# Substitutions in a minibinder against Aspergillus phospholipase A2

The target was phospholipase A2 from Aspergillus.

Target sequence: MAPRQQHNPAARSATCGVSRPTQQQKETCTDYLLFDATLQEFLTYKRDVQGRPPWLDWTDDGCSASMDYPLGFNFHDSCLRHDFGYRNYKEQGRFDHAPSKKAIDARFKQDLVDMCRGVTTPWHRINSHWSCVNCAHLYYRAVRWFGKFGRHVPRVPPFSKKR

Starting minibinder sequence: MKTVTYDEARDAIYRLADDPGSDAQANIDRIVEFMRQNPEAIEEIRRLDLSARMERARRGSSDLTEEQQDAYLRDMDELADRLEEIAQ

All structures and binding changes described here were computed predictions, not laboratory measurements.

## Step 1: Prolines in place of Leu73 and Asp77

Applied to the starting design, these substitutions were predicted to disfavor binding strongly. In the binder's fourth helix, Leu73 had rested against target His137, while Asp77 had hydrogen-bonded to that histidine and formed salt bridges with target Lys109 and Arg141. The variant could not be placed reliably on the target. Proline carries no charge and interrupts a helix's backbone hydrogen bonds, so both the contacts and their scaffold probably suffered. The starting design remained the current lead.

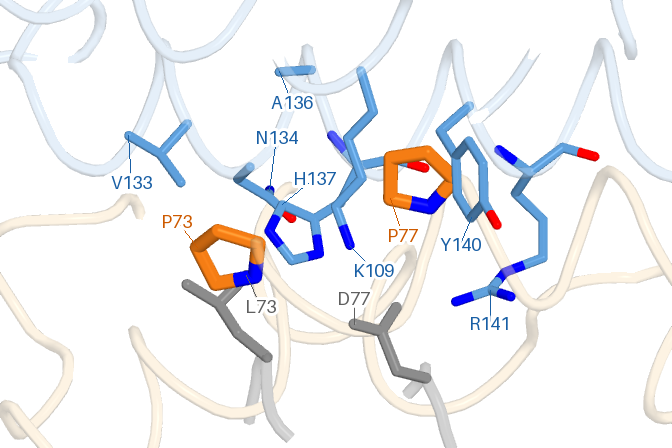
Prolines in place of Leu73 and Asp77, overlaid on the earlier pose near target Lys109, His137 and Arg141, with old side chains gray, new ones orange and target residues blue. Dashes in these pictures mark polar contacts in a single prediction; the description keeps to bonds found in a majority of the models.

## Step 2: Tyrosines in place of Arg47 and Leu83

Carrying both tyrosines, the binder was expected to bind worse than the current lead. Arg47, in the third helix, had only grazed target His152, whereas Tyr47 lay against target Pro154 and Val156. In the fourth helix, Tyr83 kept leucine's contact with target Trp145, but binder Leu50 lost its own. The larger rings may have disturbed neighboring packing.

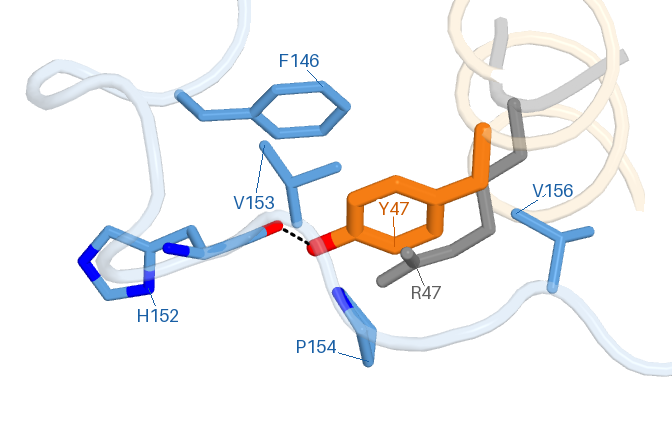
Tyrosine in place of Arg47, near target His152, Pro154 and Val156.

## Step 3: Methionine in place of Leu50, asparagine in place of Leu73

Given these substitutions, predicted binding dropped. From the third helix, Leu50 had reached target Leu138, Arg141, Trp145, Phe146 and Pro154; methionine met only Leu138 and Ala142. Asn73 traded packing against target His137 for a hydrogen bond to Asn134. The binder shifted, and its Asp77 lost the bond to target His137. Branched leucine may fill this largely nonpolar surface better, though either substitution could have been responsible.

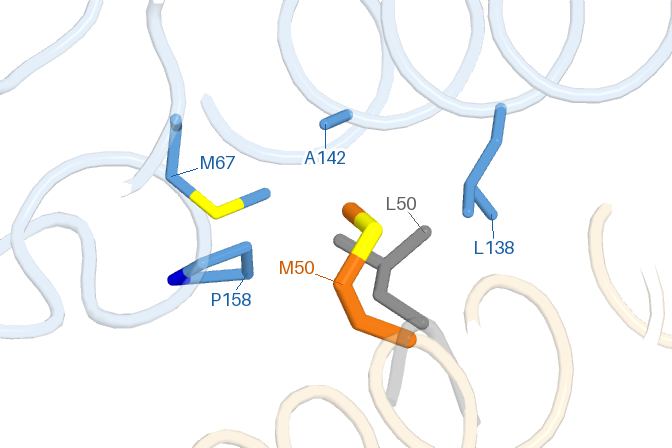
Methionine in place of Leu50, near target Leu138 and Ala142, with the old binder overlaid on the new pose.

## Step 4: Valine in place of Ala57, arginine in place of Tyr72

Applied to the current lead, this pair disfavored binding in the prediction. Val57, in the third helix, pressed against target Ser131 and Asn134, which alanine had only brushed. In the fourth helix, Arg72 gave up tyrosine's packing against target Trp130 and found no stable partner. The binder moved, and its Arg56 also left Trp130, suggesting that the new packing did not repay the losses.

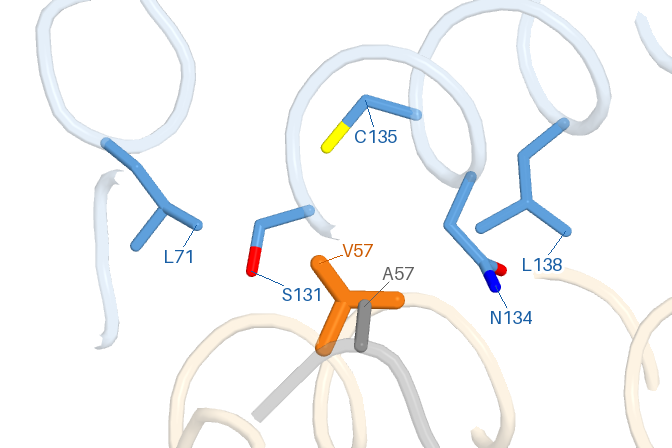
Valine in place of Ala57, near target Ser131, Asn134 and Cys135.

## Step 5: Glutamate in place of Ser51, tyrosine in place of Met76

With these substitutions, the binder was predicted to bind much like the current lead. Position 51, in the third helix, hardly reached the target with either side chain. In the fourth helix, Tyr76 packed against target His137 and Arg141, where Met76 had made a backbone hydrogen bond to Arg141. Binder Arg59 also came near the like-charged target Arg163. Gains and costs may have cancelled, and neither substitution was kept.

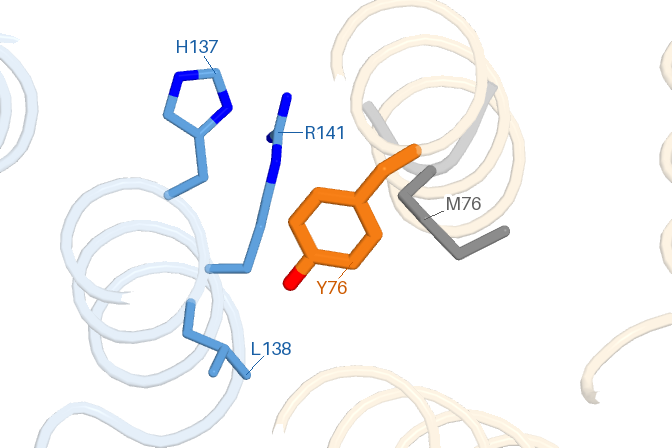
Tyrosine in place of Met76, near target His137, Leu138 and Arg141.

## Step 6: Valine in place of Arg58, leucine in place of Tyr72

Computed binding fell sharply with this pair. Arg58, in the third helix, had only skimmed target Ile126 and the loop from Val156 to Pro158, while Tyr72 had leaned on target Trp130. No dependable pose emerged to show new contacts. As in step 4, removing the aromatic ring may have mattered, but it was never removed alone.

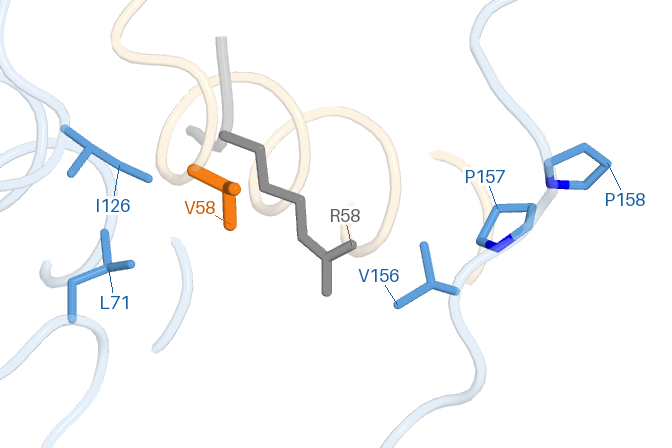
Valine in place of Arg58, near target Ile126, Val156 and Pro158.

## Step 7: Methionine in place of Arg47, tryptophan in place of Arg53

These third-helix substitutions were predicted to disfavor binding. Met47 gained packing against target Phe146, Val153 and Pro154. Trp53 removed a positive charge from beside target Arg141 and settled against Leu138. However, binder Leu50 lost target Leu138, and binder Met54 lost target Val156. The new side chains may have displaced useful contacts in making their own.

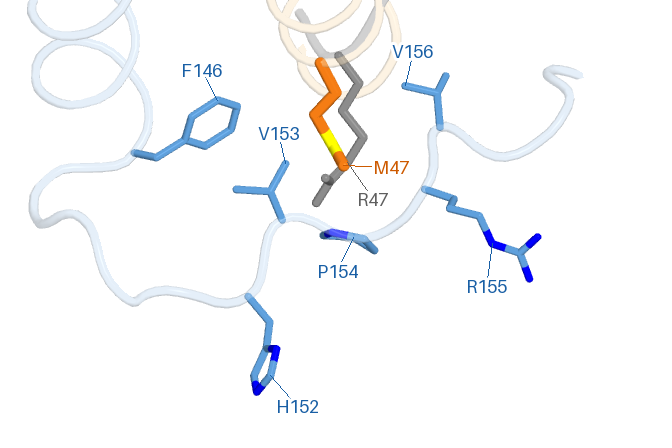
Methionine in place of Arg47, near target Phe146, Val153 and Pro154.

## Step 8: Lysines in place of Arg46 and Leu83

Carrying both lysines, the binder was expected to bind far worse than the current lead. Arg46, in the third helix, had lain against target Trp145 and Phe146, and Leu83 had also covered Trp145. The variant had no trustworthy pose. Lysine's charged tip plausibly suited this aromatic patch poorly, especially with target Arg141 and Arg144 on the same helix.

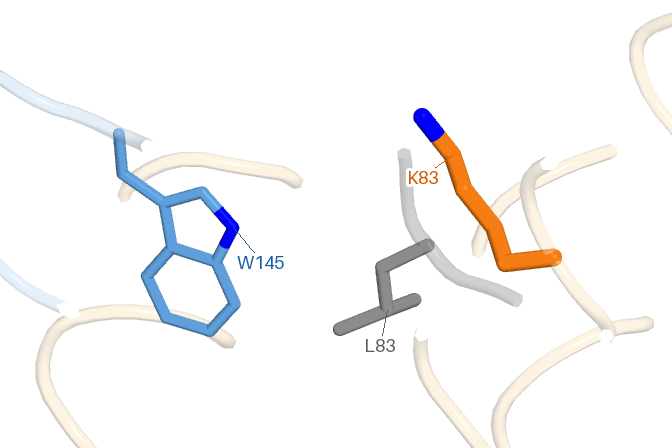
Lysine in place of Leu83, overlaid on the earlier pose beside target Trp145.

## Step 9: Valine in place of Glu43, aspartate in place of Met76

Given this pair, modelled binding dropped steeply, leaving the binder's placement uncertain. Glu43, in the third helix, had touched target Phe146, and Met76 had made its backbone hydrogen bond to target Arg141. An acid near that arginine might look attractive, but aspartate and valine both favor helices less than the residues they replaced, which may have weakened the scaffold.

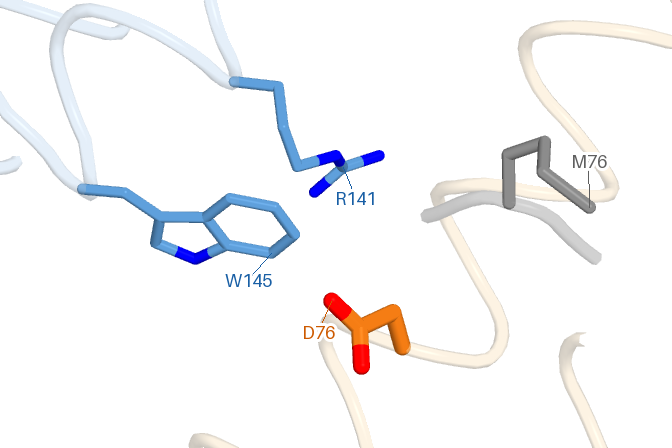
Aspartate in place of Met76, overlaid on the earlier pose near target Arg141 and Trp145.

## Step 10: Isoleucine in place of Arg46, arginine in place of Ala57

Applied to the current lead, these substitutions strongly disfavored predicted binding, and no reliable complex resulted. Arg46 had covered target Trp145 and Phe146. Ala57 had sat in light contact with target Leu71, Ile126, Ser131, Asn134 and Cys135. So enclosed a position probably had little room for arginine, although this step did not separate the two substitutions.

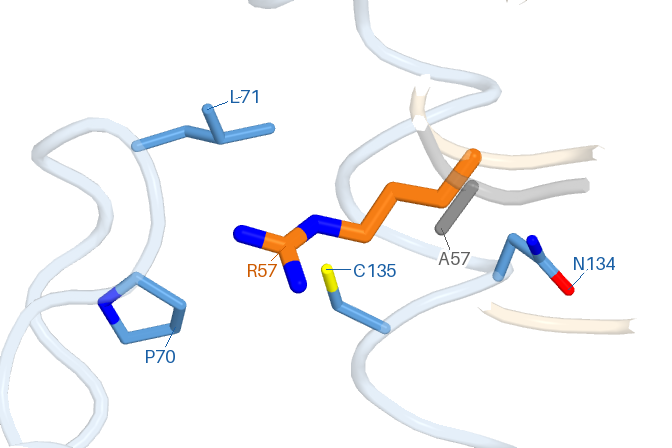
Arginine in place of Ala57, near target Leu71, Asn134 and Cys135.

## Step 11: Glutamine in place of Arg46, methionine in place of Arg53

Carrying this pair, the binder was predicted to bind better than the current lead. Gln46 preserved the packing against target Trp145 and Phe146 and added a hydrogen bond to Trp145. Arg53 had held its positive charge near target Arg141; neutral Met53 instead nestled against His137, Leu138 and Arg141. Binder Met54 and Arg58 also gained contacts with target Leu71 and Phe159, respectively.

Relief of charge repulsion plausibly helped. Tryptophan had removed the same charge in step 7, so methionine's slimmer shape or the accompanying substitution probably mattered too. This variant became the current lead.

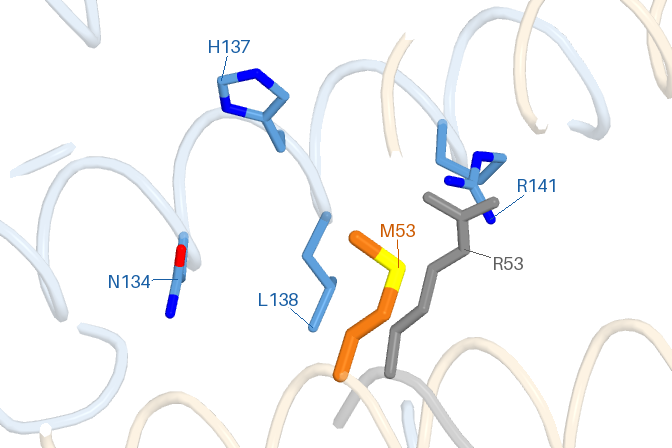
Methionine in place of Arg53, near target His137, Leu138 and Arg141.

## Step 12: Isoleucine in place of Gln46, glutamate in place of Met54

With these third-helix substitutions, predicted binding rose. Ile46 retained only the packing against target Trp145. Glu54 gave up methionine's contacts with target Leu71 and Leu138, but lay against Phe159 and hydrogen-bonded to its backbone. A carboxylate can accept a bond from an exposed backbone NH, which may have anchored this target loop. Binder Ala57 also closed onto target Asn134 and Cys135, and binder Arg59 gained a backbone hydrogen bond to target Asn127.

Both substitutions were carried forward. Isoleucine's presence here suggested that Arg57 had been the main difficulty in step 10.

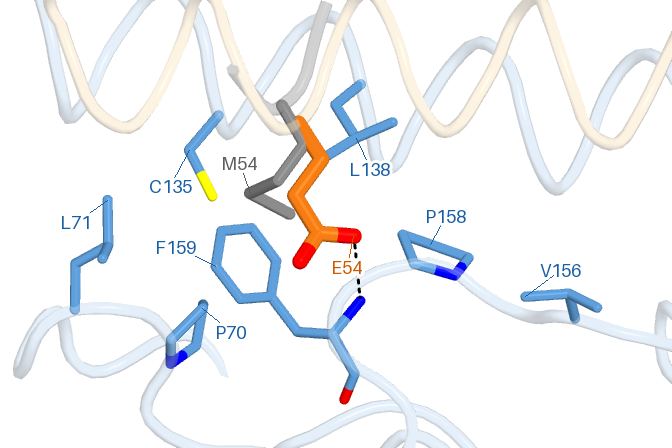
Glutamate in place of Met54, near target Leu71, Leu138 and Phe159.

## Step 13: Glutamine in place of Ile46, phenylalanine in place of Tyr72

Applied to the current lead, this pair was computed to disfavor binding. Gln46 regained target Phe146. Tyr72 had by now come to rest against target Asn134, which phenylalanine, lacking the hydroxyl, scarcely reached. The binder shifted, losing backbone hydrogen bonds to target Ser131 and Asn127. The hydroxyl may have helped seat this end of the interface.

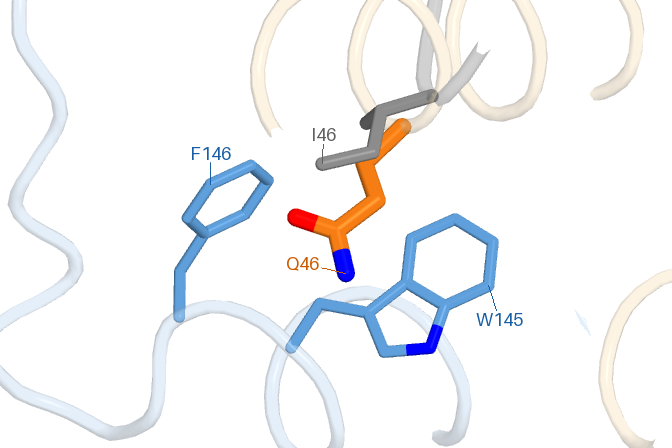
Glutamine in place of Ile46, beside target Trp145 and Phe146.

## Step 14: Phenylalanine in place of Ala80, arginine in place of Ala87

Bearing these fourth-helix substitutions, the binder was expected to bind worse than the current lead. Ala80 had hardly touched the target, whereas Phe80 met target Arg141, Arg144 and Trp145. Arg87 exchanged alanine's contact with target Lys148 for packing against Trp145 and a bond to its backbone. Meanwhile, binder Met35, Leu50 and Ala57 lost target Trp145, Arg141 and Cys135, respectively. Added bulk seemed to compete with established packing.

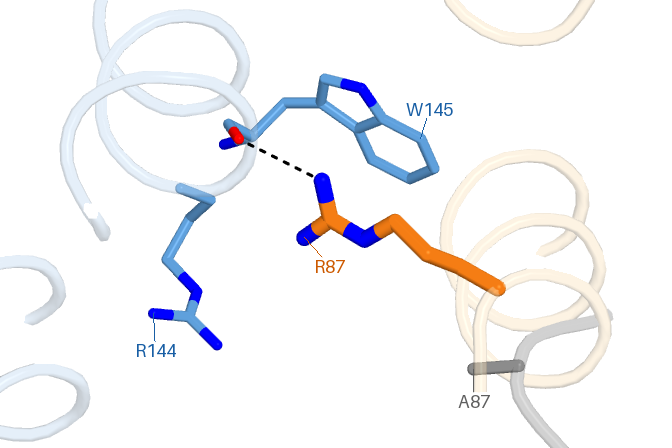
Arginine in place of Ala87, near target Arg144 and Trp145, with the old binder overlaid on the new pose.

## Step 15: Phenylalanine in place of Arg47, leucine in place of Met53

Given this pair, predicted binding fell greatly, and no convincing pose remained. In the current lead, Arg47 touched target Val156, and Met53 spanned target His137, Leu138 and Arg141. Leucine may have lacked methionine's reach, or the ring at position 47 may have been disruptive, as was possible in step 2.

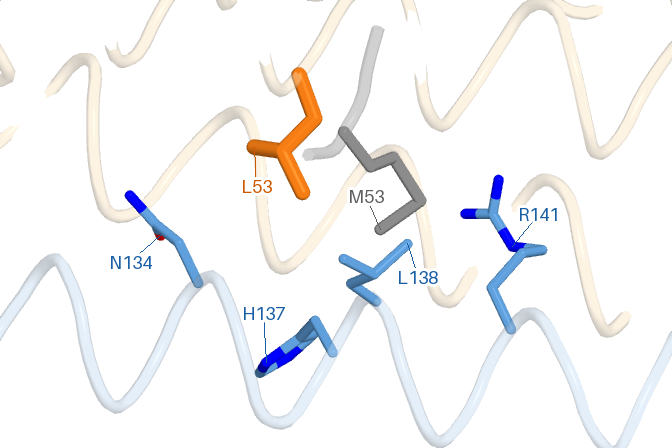
Leucine in place of Met53, overlaid on the earlier pose near target His137, Leu138 and Arg141.

## Step 16: Leucine in place of Ile46, phenylalanine in place of Tyr72

These substitutions were predicted to disfavor binding. Leu46 kept target Trp145 and added Phe149 and Pro154, while Phe72 stayed against target Asn134. Yet binder Gly60 lost its backbone hydrogen bond to Asn134, and binder Met35 and Leu79 lost target Trp145 and Arg141, respectively. Phenylalanine was shared with step 13, which pointed toward a preference for tyrosine without proving it.

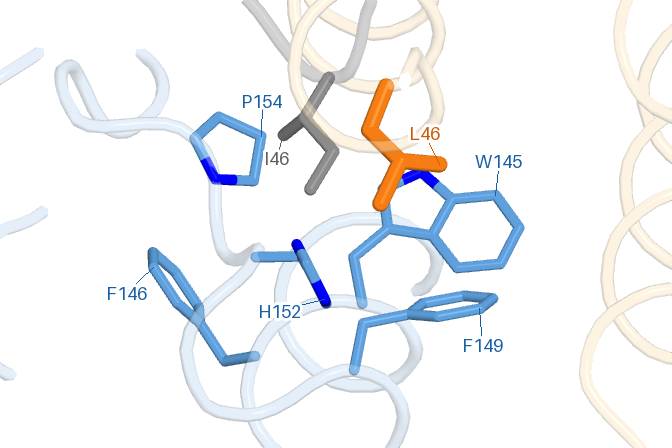
Leucine in place of Ile46, near target Trp145, Phe149 and Pro154.

## Step 17: Phenylalanine in place of Met35, asparagine in place of Ile42

Carrying this pair, the binder was modelled as binding far worse than the current lead. Met35, in the second helix, had touched target Trp145, and Ile42, in the third, target Phe149. Neither replacement held a lasting contact. The binder slid, taking its Met53 from target His137 and Arg141 toward Phe159. A rigid ring and a polar amide were perhaps poor substitutes for aliphatic packing at this edge.

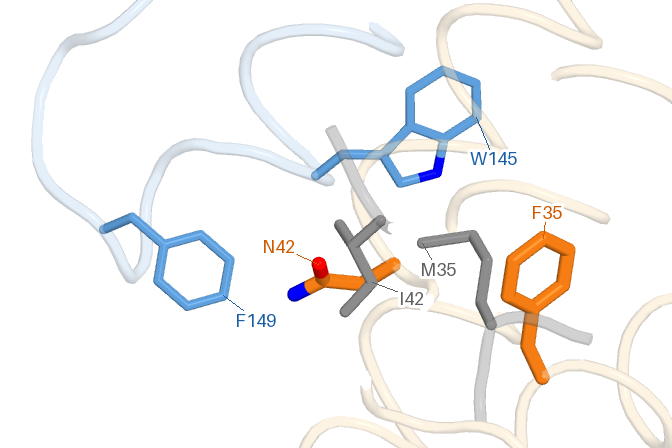
Phenylalanine in place of Met35 and asparagine in place of Ile42, with target Trp145 and Phe149.

## Step 18: Glutamate in place of Asp49, histidine in place of Arg58

Computed binding dropped sharply with these third-helix substitutions. Glu49 kept aspartate's salt bridge to target Arg141 and also touched Leu138, while His58 lost arginine's contact with target Leu71. The pose changed, separating binder Ile46, Leu50 and Met53 from target Trp145, Arg141 and His137, respectively. The longer acid may have held its salt bridge at the cost of alignment, although histidine could equally have prompted the shift.

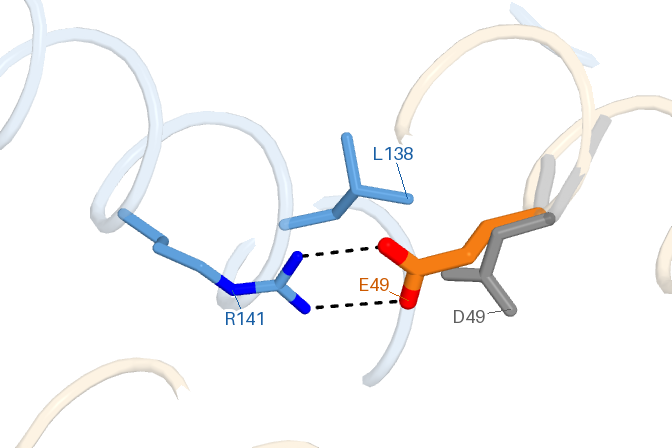
Glutamate in place of Asp49, near target Leu138 and Arg141, with the old binder overlaid on the new pose.

## Isoleucine, methionine and glutamate in place of Arg46, Arg53 and Met54

The best design came from step 12. With these three third-helix substitutions, it was predicted to bind far better than the starting design, and its interface was modelled with confidence.

Final sequence: MKTVTYDEARDAIYRLADDPGSDAQANIDRIVEFMRQNPEAIEEIIRLDLSAMEERARRGSSDLTEEQQDAYLRDMDELADRLEEIAQ

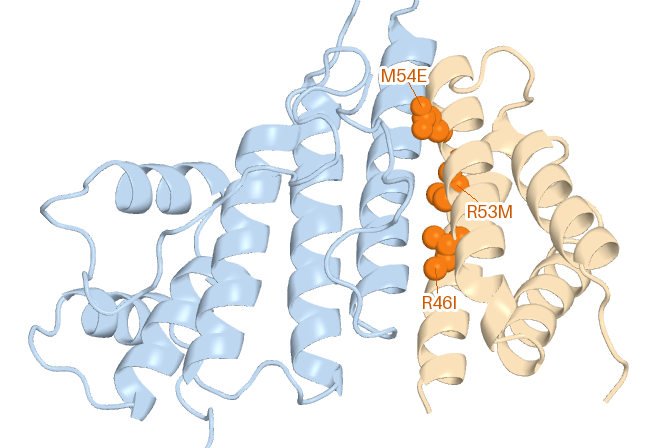
The final complex, with the target pale blue, the binder pale orange and the side chains that differ from the start as orange spheres.

The predictions favored nonpolar packing along the target helix bearing His137, Leu138, Arg141 and Trp145. Binder Leu50 and a flexible, uncharged Met53 formed the center, with Leu73 and Leu79 alongside. Aliphatic side chains at binder positions 35, 46 and 83 surrounded target Trp145, and Ile42 met target Phe149.

Around that core, the favored design placed acids opposite positive charges: binder Glu43, Asp49, Asp77 and Glu84 paired with target Arg151, Arg141, Lys109 and Lys102, respectively. Binder Glu54 held the backbone of target Phe159. A small Ala57 and the backbone just beyond it fitted against target Asn127, Ser131 and Asn134, with binder Tyr72 beside Asn134.

The predictions disfavored variants with prolines in the fourth helix, lysines against the aromatic patch, more bulk at binder positions 57, 80 and 87, or replacements for Arg47, Arg58 or Tyr72. Because substitutions came in pairs, each individual preference remained an inference. Several variants gained local contacts yet fared worse, so the broader lesson was to judge each new side chain by what happened across the whole interface.